Mutating a nanobody against a type-4 uracil-DNA glycosylase

The target, a type-4 uracil-DNA glycosylase from Chloroflexota, or possibly one domain of it: MFELQNIRTQIEKCTLCQIHSSKNKTVPGEGNLTPEIMIIGEAPGKNEDLQGKPFVGAAGKILDQLLSSIKLSRDQVFITNMIKCRPPNNRDPLDQEIDNCANFLNEQIHFLKPKMIVTLGRYSFSKFLPDRLISHDRGKLFKWKNVFIYPVYHPAAALRNSSIKIKLEEDFLGIIKSLKKIKSNPNTKQKNKYKENEQLSSL

The starting nanobody, numbered sequentially rather than by an antibody scheme: QVQLVESGGGLVQAGDSLRLSCAASGRTSSLQAMGWFRQAPGKERERVASIYLKGDRTDYADSVKGRFTISRDNAKRTLYLQMNTLKPEDTAVYYCAALKNLNTLYWGQGTQVTVSS

Co-folded model of the target and the binder:
């Protein structure tokens, strides 16, 4: 619990990559500190950089709508990104930048102990399941170590594409059903029924 | 917005027990965790024990496991630390802490615990 505060402090002091010199604020993440659901996006944008909070711009408004559609609020989940600093001009993060930041995310997952991680977009999905395609695997549940991965498109992609927004809405409705299925497993013994990377086909 | 006031510190002998209290006031409903920290002279502040307010998990430093017990009384908004089998190494200023979110951490002013041999 308080270890997450130490990780936040380390993120604020971090100089591991060149993004440090161009950012305004770090964006460590926020929300429930004992979450069942952790949400992982890609990188902070302009509004996130200015406010130090994840998903507070236009994509963040779509995320709020999606959470509301399944009767969740931000304080019921933990929200963060792959990297904690805004890349210049909102470019996609470089592989080196993701690698330099990866320890913070790994430590956050370790101490938060979520039951399910909802990945927003291809970069966050690839962190866990690099051999899978988000266009094929969105809205499906996969096991990764002792946590489950539920990939969906990034909300930013829905800003100008109503087809993606519809798919996001459908996939968000599946989150609660997937979480119920995870919680109904009789603990660690059902891990043996699901291979790493195995899709849960019965949702 | 949240005030924390510790009490129950003092001078005791090795092997004695002591119970610390932390009264929380203000807007406490948004807190997610509380804990006890200690700082001995010349050392960094360290976590002693913590409790999750939105669940049932407790965590302890290895040096105090089996001797110290963290608990709370939600009706009184009070956090406790029962310290049994005290050792001279437990001598420190003990601080109550409360965590609202990653950016908001509240501290009490501390209470001195001194364990003589």
């Amino acid at each position: 619990m308080f270890e997450l505060q130490n990780i936040r402090t380390q993120i604020e002091k971090c100089t591991l990559c060149q993004i440090h010199s161009s950012k305004n604020k770090t964006v460590p993440g926020e929300g429930n500190l004992t979450p069942e659901i952790m949400i992982i996006g890609e990188a902070p944008g302009k509004n996130e950089d200015l406010q130090g909070k994840p998903f507070v711009g236009a994509a963040g408004k779509i995320l709020d709508q999606l959470l509301s559609s399944i009767k969740l609020s931000r304080d019921q989940v933990f929200i963060t990104n792959m990297i904690k600093c805004r890349p210049p001009n909102n470019r996609d993060p470089l592989d080196q930048e993701i690698d330099n930041c990866a320890n913070f995310l790994n430590e956050q997952i370790h101490f938060l102990k979520p039951k399910m991680i909802v990945t927003l977009g291809r970069y966050s999905f690839s962190k866990f399941l690099p051999d899978r395609l988000i266009s094929h695997d969105r809205g499906k549940l996969f096991k990764w170590k002792n946590v489950f991965i539920y990939p969906v498109y990034h909300p930013a992609a829905a800003l100008r594409n109503s087809s993606i927004k519809i798919k996001l809405e459908e996939d968000f409705l599946g989150i609660i059903k997937s979480l119920k299925k995870i919680k109904s497993n009789p603990n660690t013994k059902q891990k043996n029924k699901y291979k790493e990377n195995e899709q849960l086909s019965s949702l | 917005q949240v005030q924390l006031v510790e009490s129950g510190g003092g001078l005791v002998q090795a092997g004695d027990s002591l119970r610390l209290s932390c009264a929380a006031s203000g807007r406490t409903s948004s807190l997610q965790a509380m804990g006890w920290f200690r700082q001995a002279p010349g050392k960094e502040r360290e976590r002693v024990a913590s409790i999750y307010l939105k669940g049932d998990r407790t965590d302890y430093a290895d040096s105090v496991k089996g001797r110290f017990t963290i608990s709370r009384d939600n009706a009184k908004r009070t956090l406790y630390l029962q310290m049994n089998t005290l050792k001279p190494e437990d001598t420190a200023v003990y601080y109550c802490a409360a965590l609202k979110n990653l950016n908001t951490l509240y501290w009490g002013q501390g209470t001195q615990v001194t364990v003589s041999s």

The site covers the target's N-terminal residues, including M1, F2, L4, Q5 and R8, and nearby loops bearing L33, T34 and K113. All structures and binding outcomes here are computed predictions, not measurements. Each round mutates the parent, the best nanobody so far.

The nanobody's CDR2 residue Y52 rests on target M1 and T34 and hydrogen-bonds to the M1 backbone, while its R57 lies against the like-charged target K113. Is Y52K+R57K predicted to be tolerated without loss of affinity? No, predicted affinity falls. No reliable pose emerges, so the cause is unclear.

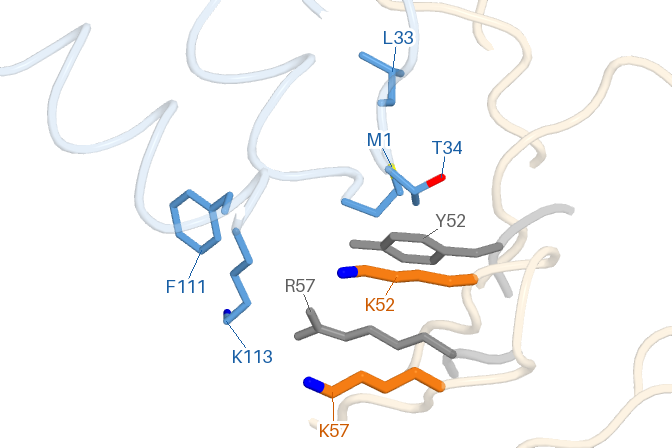
Y52K+R57K near target M1, T34 and K113, with old side chains gray, new ones orange and target residues blue. These views use one predicted model apiece and draw its polar contacts as dashes; the discussion ignores those that don't recur across predictions.

S50 in CDR2 touches target F2, and N103 in CDR3 only grazes target Q5, R8 and E12. Is S50E+N103Y worth pursuing for binding? Yes, it is predicted to bind far better and becomes the parent. E50 contacts target M1 and F2 and hydrogen-bonds to the M1 backbone, despite the negative target E3 nearby. Y103 lies against target R8 and P28 and bonds to the G29 backbone. The longer side chains probably bridge gaps, though neither can be credited alone.

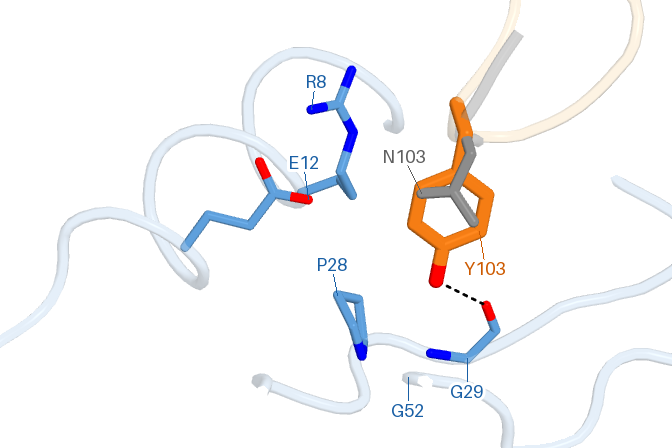
N103Y beside target R8, P28 and G29.

In which direction does Y103I push binding, replacing that ring against target R8 and P28? Sharply downward in the prediction. No dependable pose remains. Branched isoleucine may lack the reach and flat face that suit an arginine neighbor.

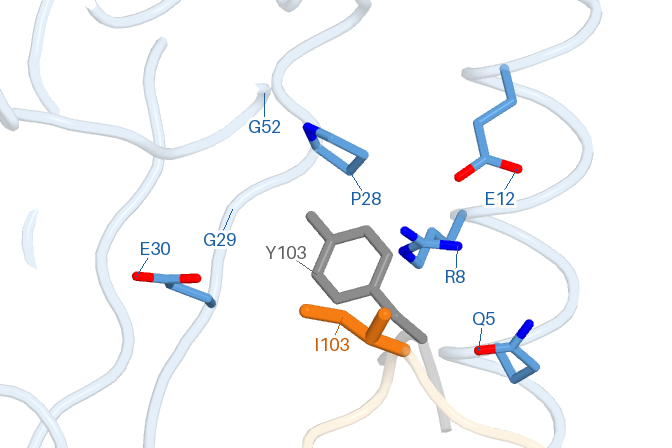
Y103I beside target R8, P28 and G29.

In CDR3, A97 touches target F2, and L102 nestles among target L4, R8, G29, L33 and F78. After A97L+L102F, is the nanobody expected to attach better? No, much less well. The complex cannot be modelled with confidence; either larger side chain could crowd its hydrophobic surroundings.

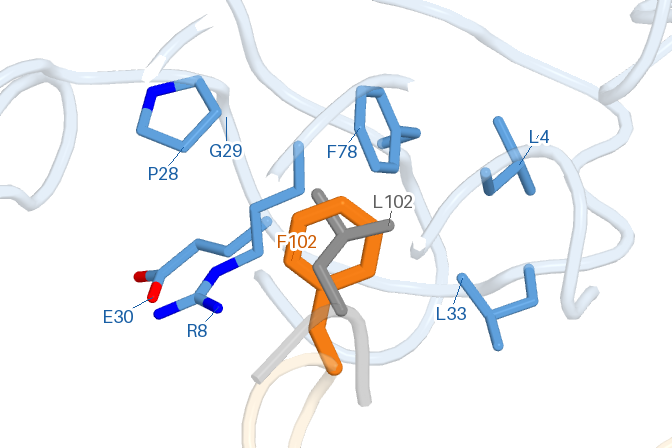
L102F among target L4, R8, L33 and F78.

The nanobody's L102 also bonds through its backbone to target R8, beside Y103, while its L105 covers target F2 and Q5. True or false: L102P+Y103S+L105V would favor binding. False; it is predicted to disfavor binding strongly. No convincing pose is found. Shrinking these side chains and stiffening the loop with proline could each contribute.

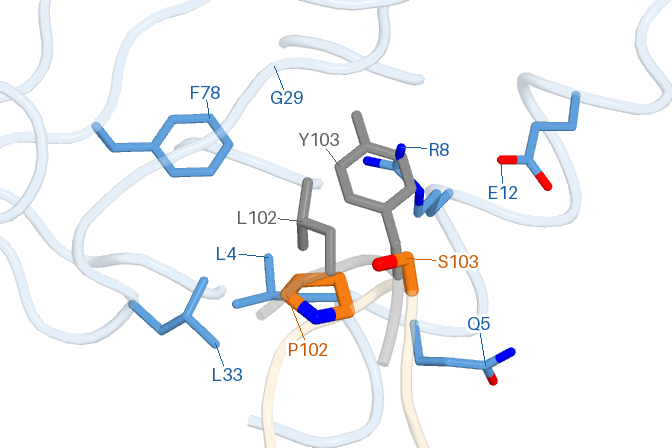
L102P+Y103S near target L4, R8, L33 and F78.

Q32 in CDR1 hydrogen-bonds to the backbone of target G31 and L33, as the nanobody's E50 does to that of target M1. After Q32N+E50S, does the nanobody bind more or less avidly? Far less avidly, the prediction suggests. The pose becomes uncertain. Both replacements are shorter and may fall short of their backbone partners.

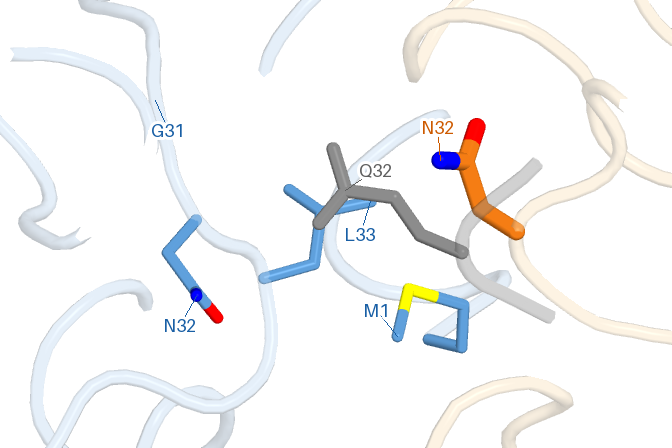
Q32N beside target G31, N32 and L33.

A33 in CDR1 sits against target M1 and F2. Is A33G tolerated without loss of affinity? Yes, predicted affinity even improves, and this becomes the parent. G33 hardly meets either residue, while the nanobody's R57 regains an earlier contact with target K113. Removing the methyl may let the target's N-terminus settle in, although the contacts do not establish this.

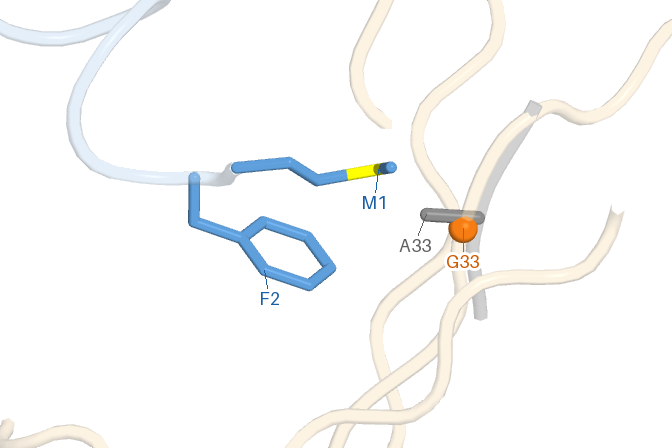
A33G beside target M1 and F2.

The nanobody's Q32 still leans on target L33 and bonds to that loop's backbone. Is Q32I worth pursuing for binding? No, it is predicted to bind far worse. I32 keeps the L33 contact but has no amide for hydrogen bonding, suggesting that hydrophobic contact alone is insufficient here.

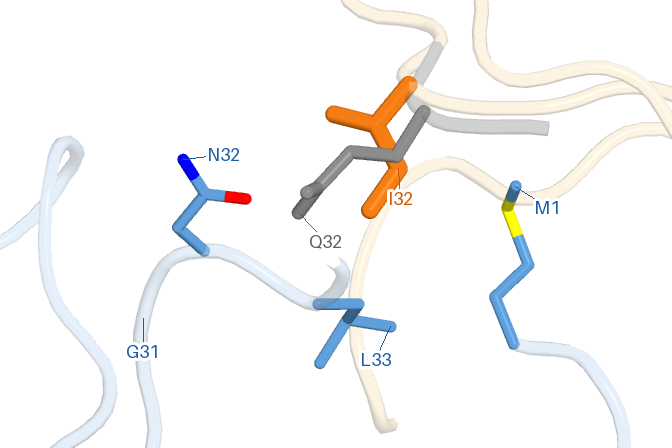
Q32I beside target G31, N32 and L33.

In CDR2, Y52 still covers target M1 and T34, K54 skims target N32, T34 and D75, and G55 has no stable partner. In which direction does Y52G+K54R+G55S push binding? Upward in the prediction, making it the new parent. G52 gives up nearly all contact, but R54 hydrogen-bonds to the target D75 backbone and S55 to target T34. The nanobody's R57 adds bonds to the backbone of target P35 and L112. Losing the ring may let the loop approach more closely, but the mutations' shares cannot be separated.

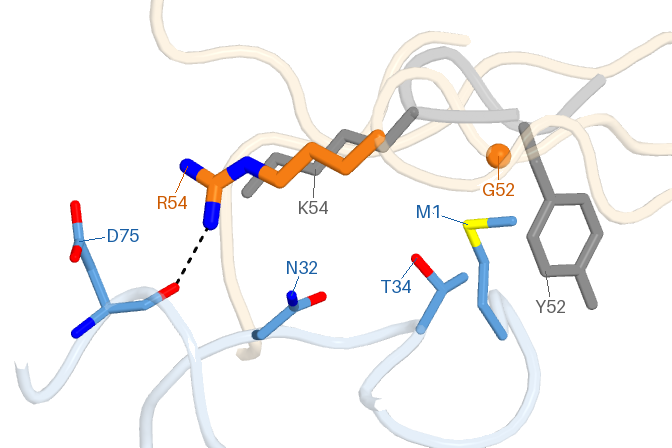
Y52G+K54R near target M1, T34 and D75.

In this parent, A97 touches target F2 and Y103 rests on target R8. After A97F+Y103F, is the nanobody expected to attach better? No, less well. F97 still meets target F2 and F103 touches target R8 and P28, but the nanobody's E50 and L99 lose hold of F2. The ring at 97 may displace them, though the missing hydroxyl at 103 could also matter.

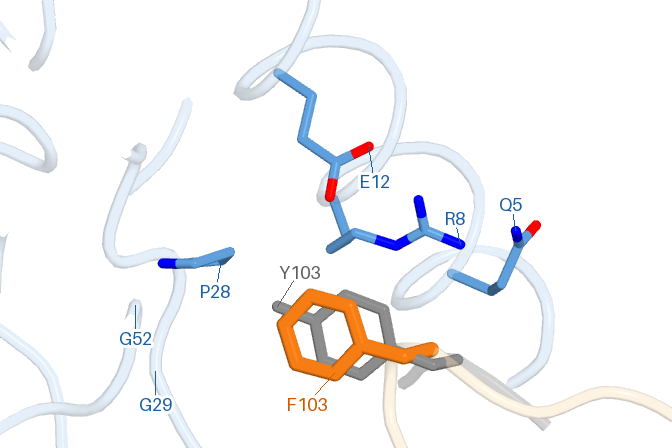
Y103F beside target R8 and P28.

The nanobody's Q32 now touches target N32 as well as L33, and keeps its hydrogen bonds. True or false: Q32A would favor binding. False; it is predicted to disfavor binding. A32 retains only the L33 contact. As with isoleucine, the missing amide is the likely cost.

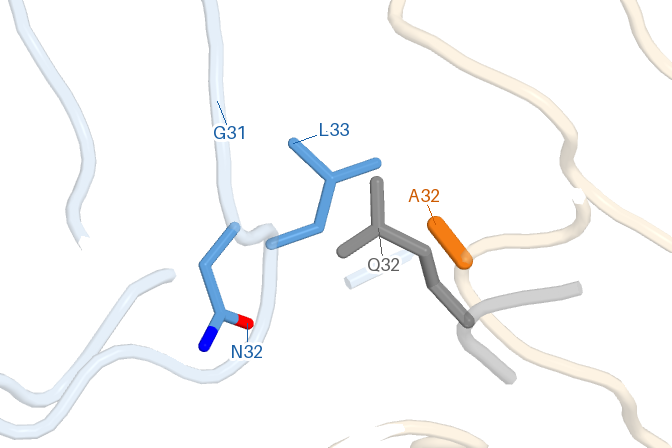
Q32A beside target G31, N32 and L33.

L99 in CDR3 lies among target M1, F2 and L33. After L99R, does the nanobody bind more or less avidly? Much less avidly, by prediction. R99 keeps those neighbors and hydrogen-bonds to target Q5, but the nanobody's E50, L102 and L105 lose contact with target M1, R8 and Q5, respectively. A long, charged side chain probably disrupts this hydrophobic cluster.

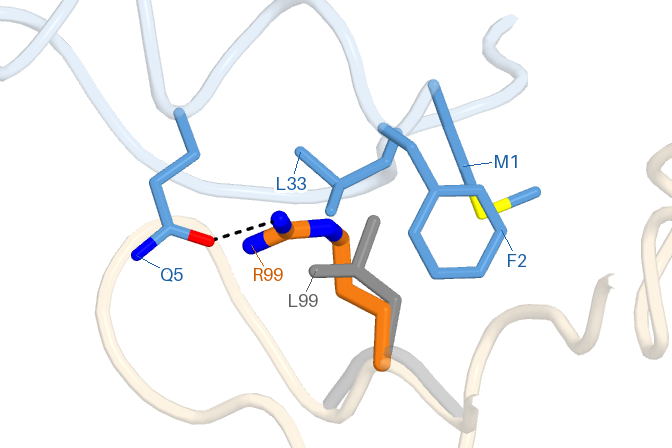
L99R among target M1, F2, Q5 and L33.

The nanobody's L102 contacts target L4, R8, L33 and F78, and its L105 contacts target F2 and Q5. Is L102T+L105F tolerated without loss of affinity? No, predicted affinity drops steeply. F105 keeps the same partners, whereas T102 loses target F78 and a backbone bond to Q5. Threonine may underfill the pocket, though F105 could share responsibility.

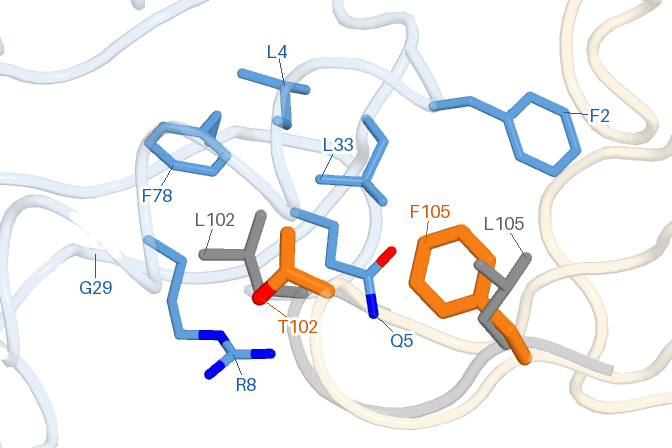
L102T+L105F near target F2, L4, Q5 and F78.

The nanobody's G52 scarcely reaches target M1 and T34. Is G52P worth pursuing? Not for binding, which is predicted to be about unchanged. P52 gains contact with both, but the nanobody's S55 and R57 lose hydrogen bonds to target T34 and P35, respectively. These effects may cancel, and the parent keeps glycine.

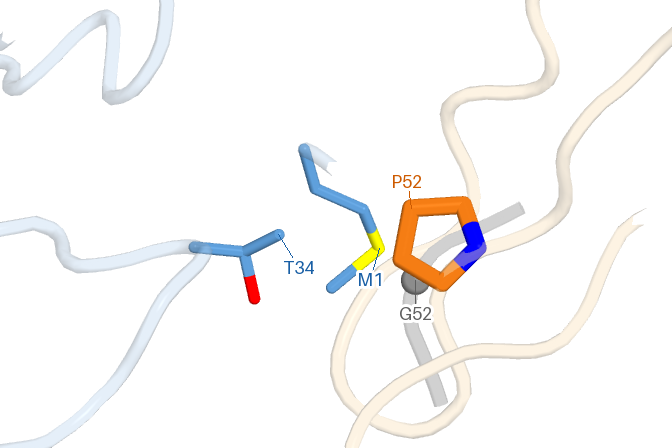
G52P beside target M1 and T34.

The nanobody's S55 hydrogen-bonds to target T34. In which direction does S55N push binding? Nowhere much in the prediction, so serine stays. N55 touches T34 without the bond, and the nanobody's R54 gains contact with target N32 as its R57 loses some contacts. The serine's bond appears dispensable.

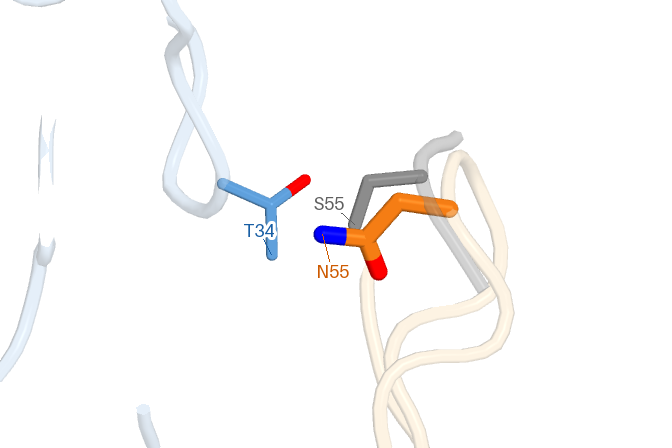
S55N beside target T34.

The nanobody's L102 still occupies the pocket lined by target L4, R8, L33 and F78. After L102Y, is the nanobody expected to attach better? No, far less well. Y102 keeps those neighbors, adds target P28 and G29, and hydrogen-bonds to target Q108, while the nanobody's L105 loses target Q5. The added contacts do not explain the decline; crowding or the cost of burying a hydroxyl might.

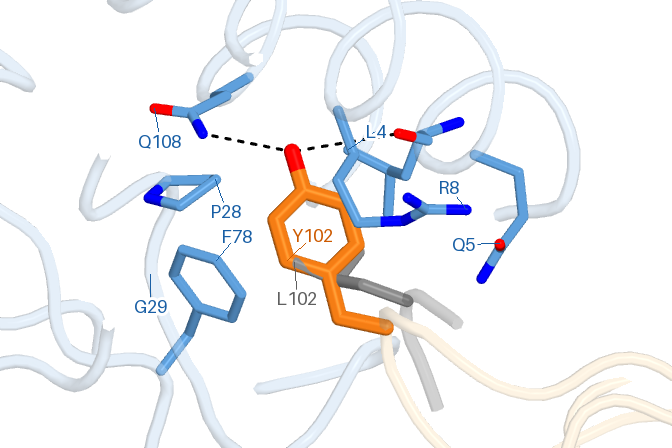
L102Y among target L4, R8, P28, F78 and Q108.

The best design overall carries A33G+S50E+Y52G+K54R+G55S+N103Y, has a confidently modelled interface, and is predicted to bind far better than the start: QVQLVESGGGLVQAGDSLRLSCAASGRTSSLQGMGWFRQAPGKERERVAEIGLRSDRTDYADSVKGRFTISRDNAKRTLYLQMNTLKPEDTAVYYCAALKNLYTLYWGQGTQVTVSS

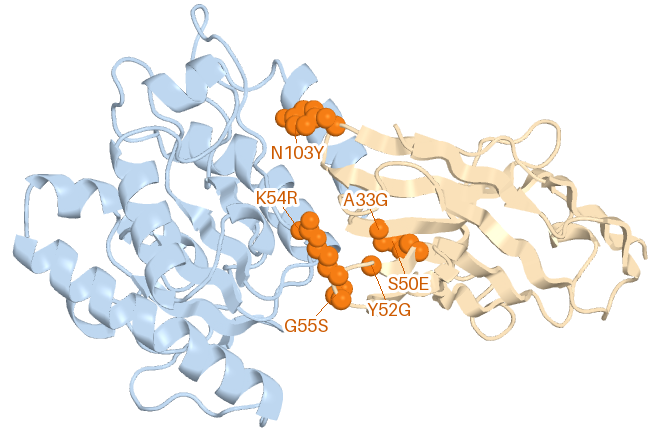
The final complex, with the target pale blue, the nanobody pale orange and side chains that differ from the start as orange spheres.

The predictions favor a hydrophobic core bordered by hydrogen bonds to the target's backbone. The nanobody's F37, A97, L99 and L105 surround target F2, and its L102 fills the pocket by target L4, L33 and F78. They favor leucine at nanobody positions 99 and 102, glutamine at 32 for the target's G31 to L33 backbone, tyrosine at 103 against target R8, and glycine over alanine at 33. In CDR2, E50, R54 and R57 reach the target's backbone, though their individual worth is untested; position 52 accepts glycine or proline, and 55 serine or asparagine.

The predictions argue against arginine at nanobody position 99, tyrosine at 102, isoleucine at 103 and removing the amide at 32. Larger residues at 97 also look unpromising, although they appear only alongside other mutations.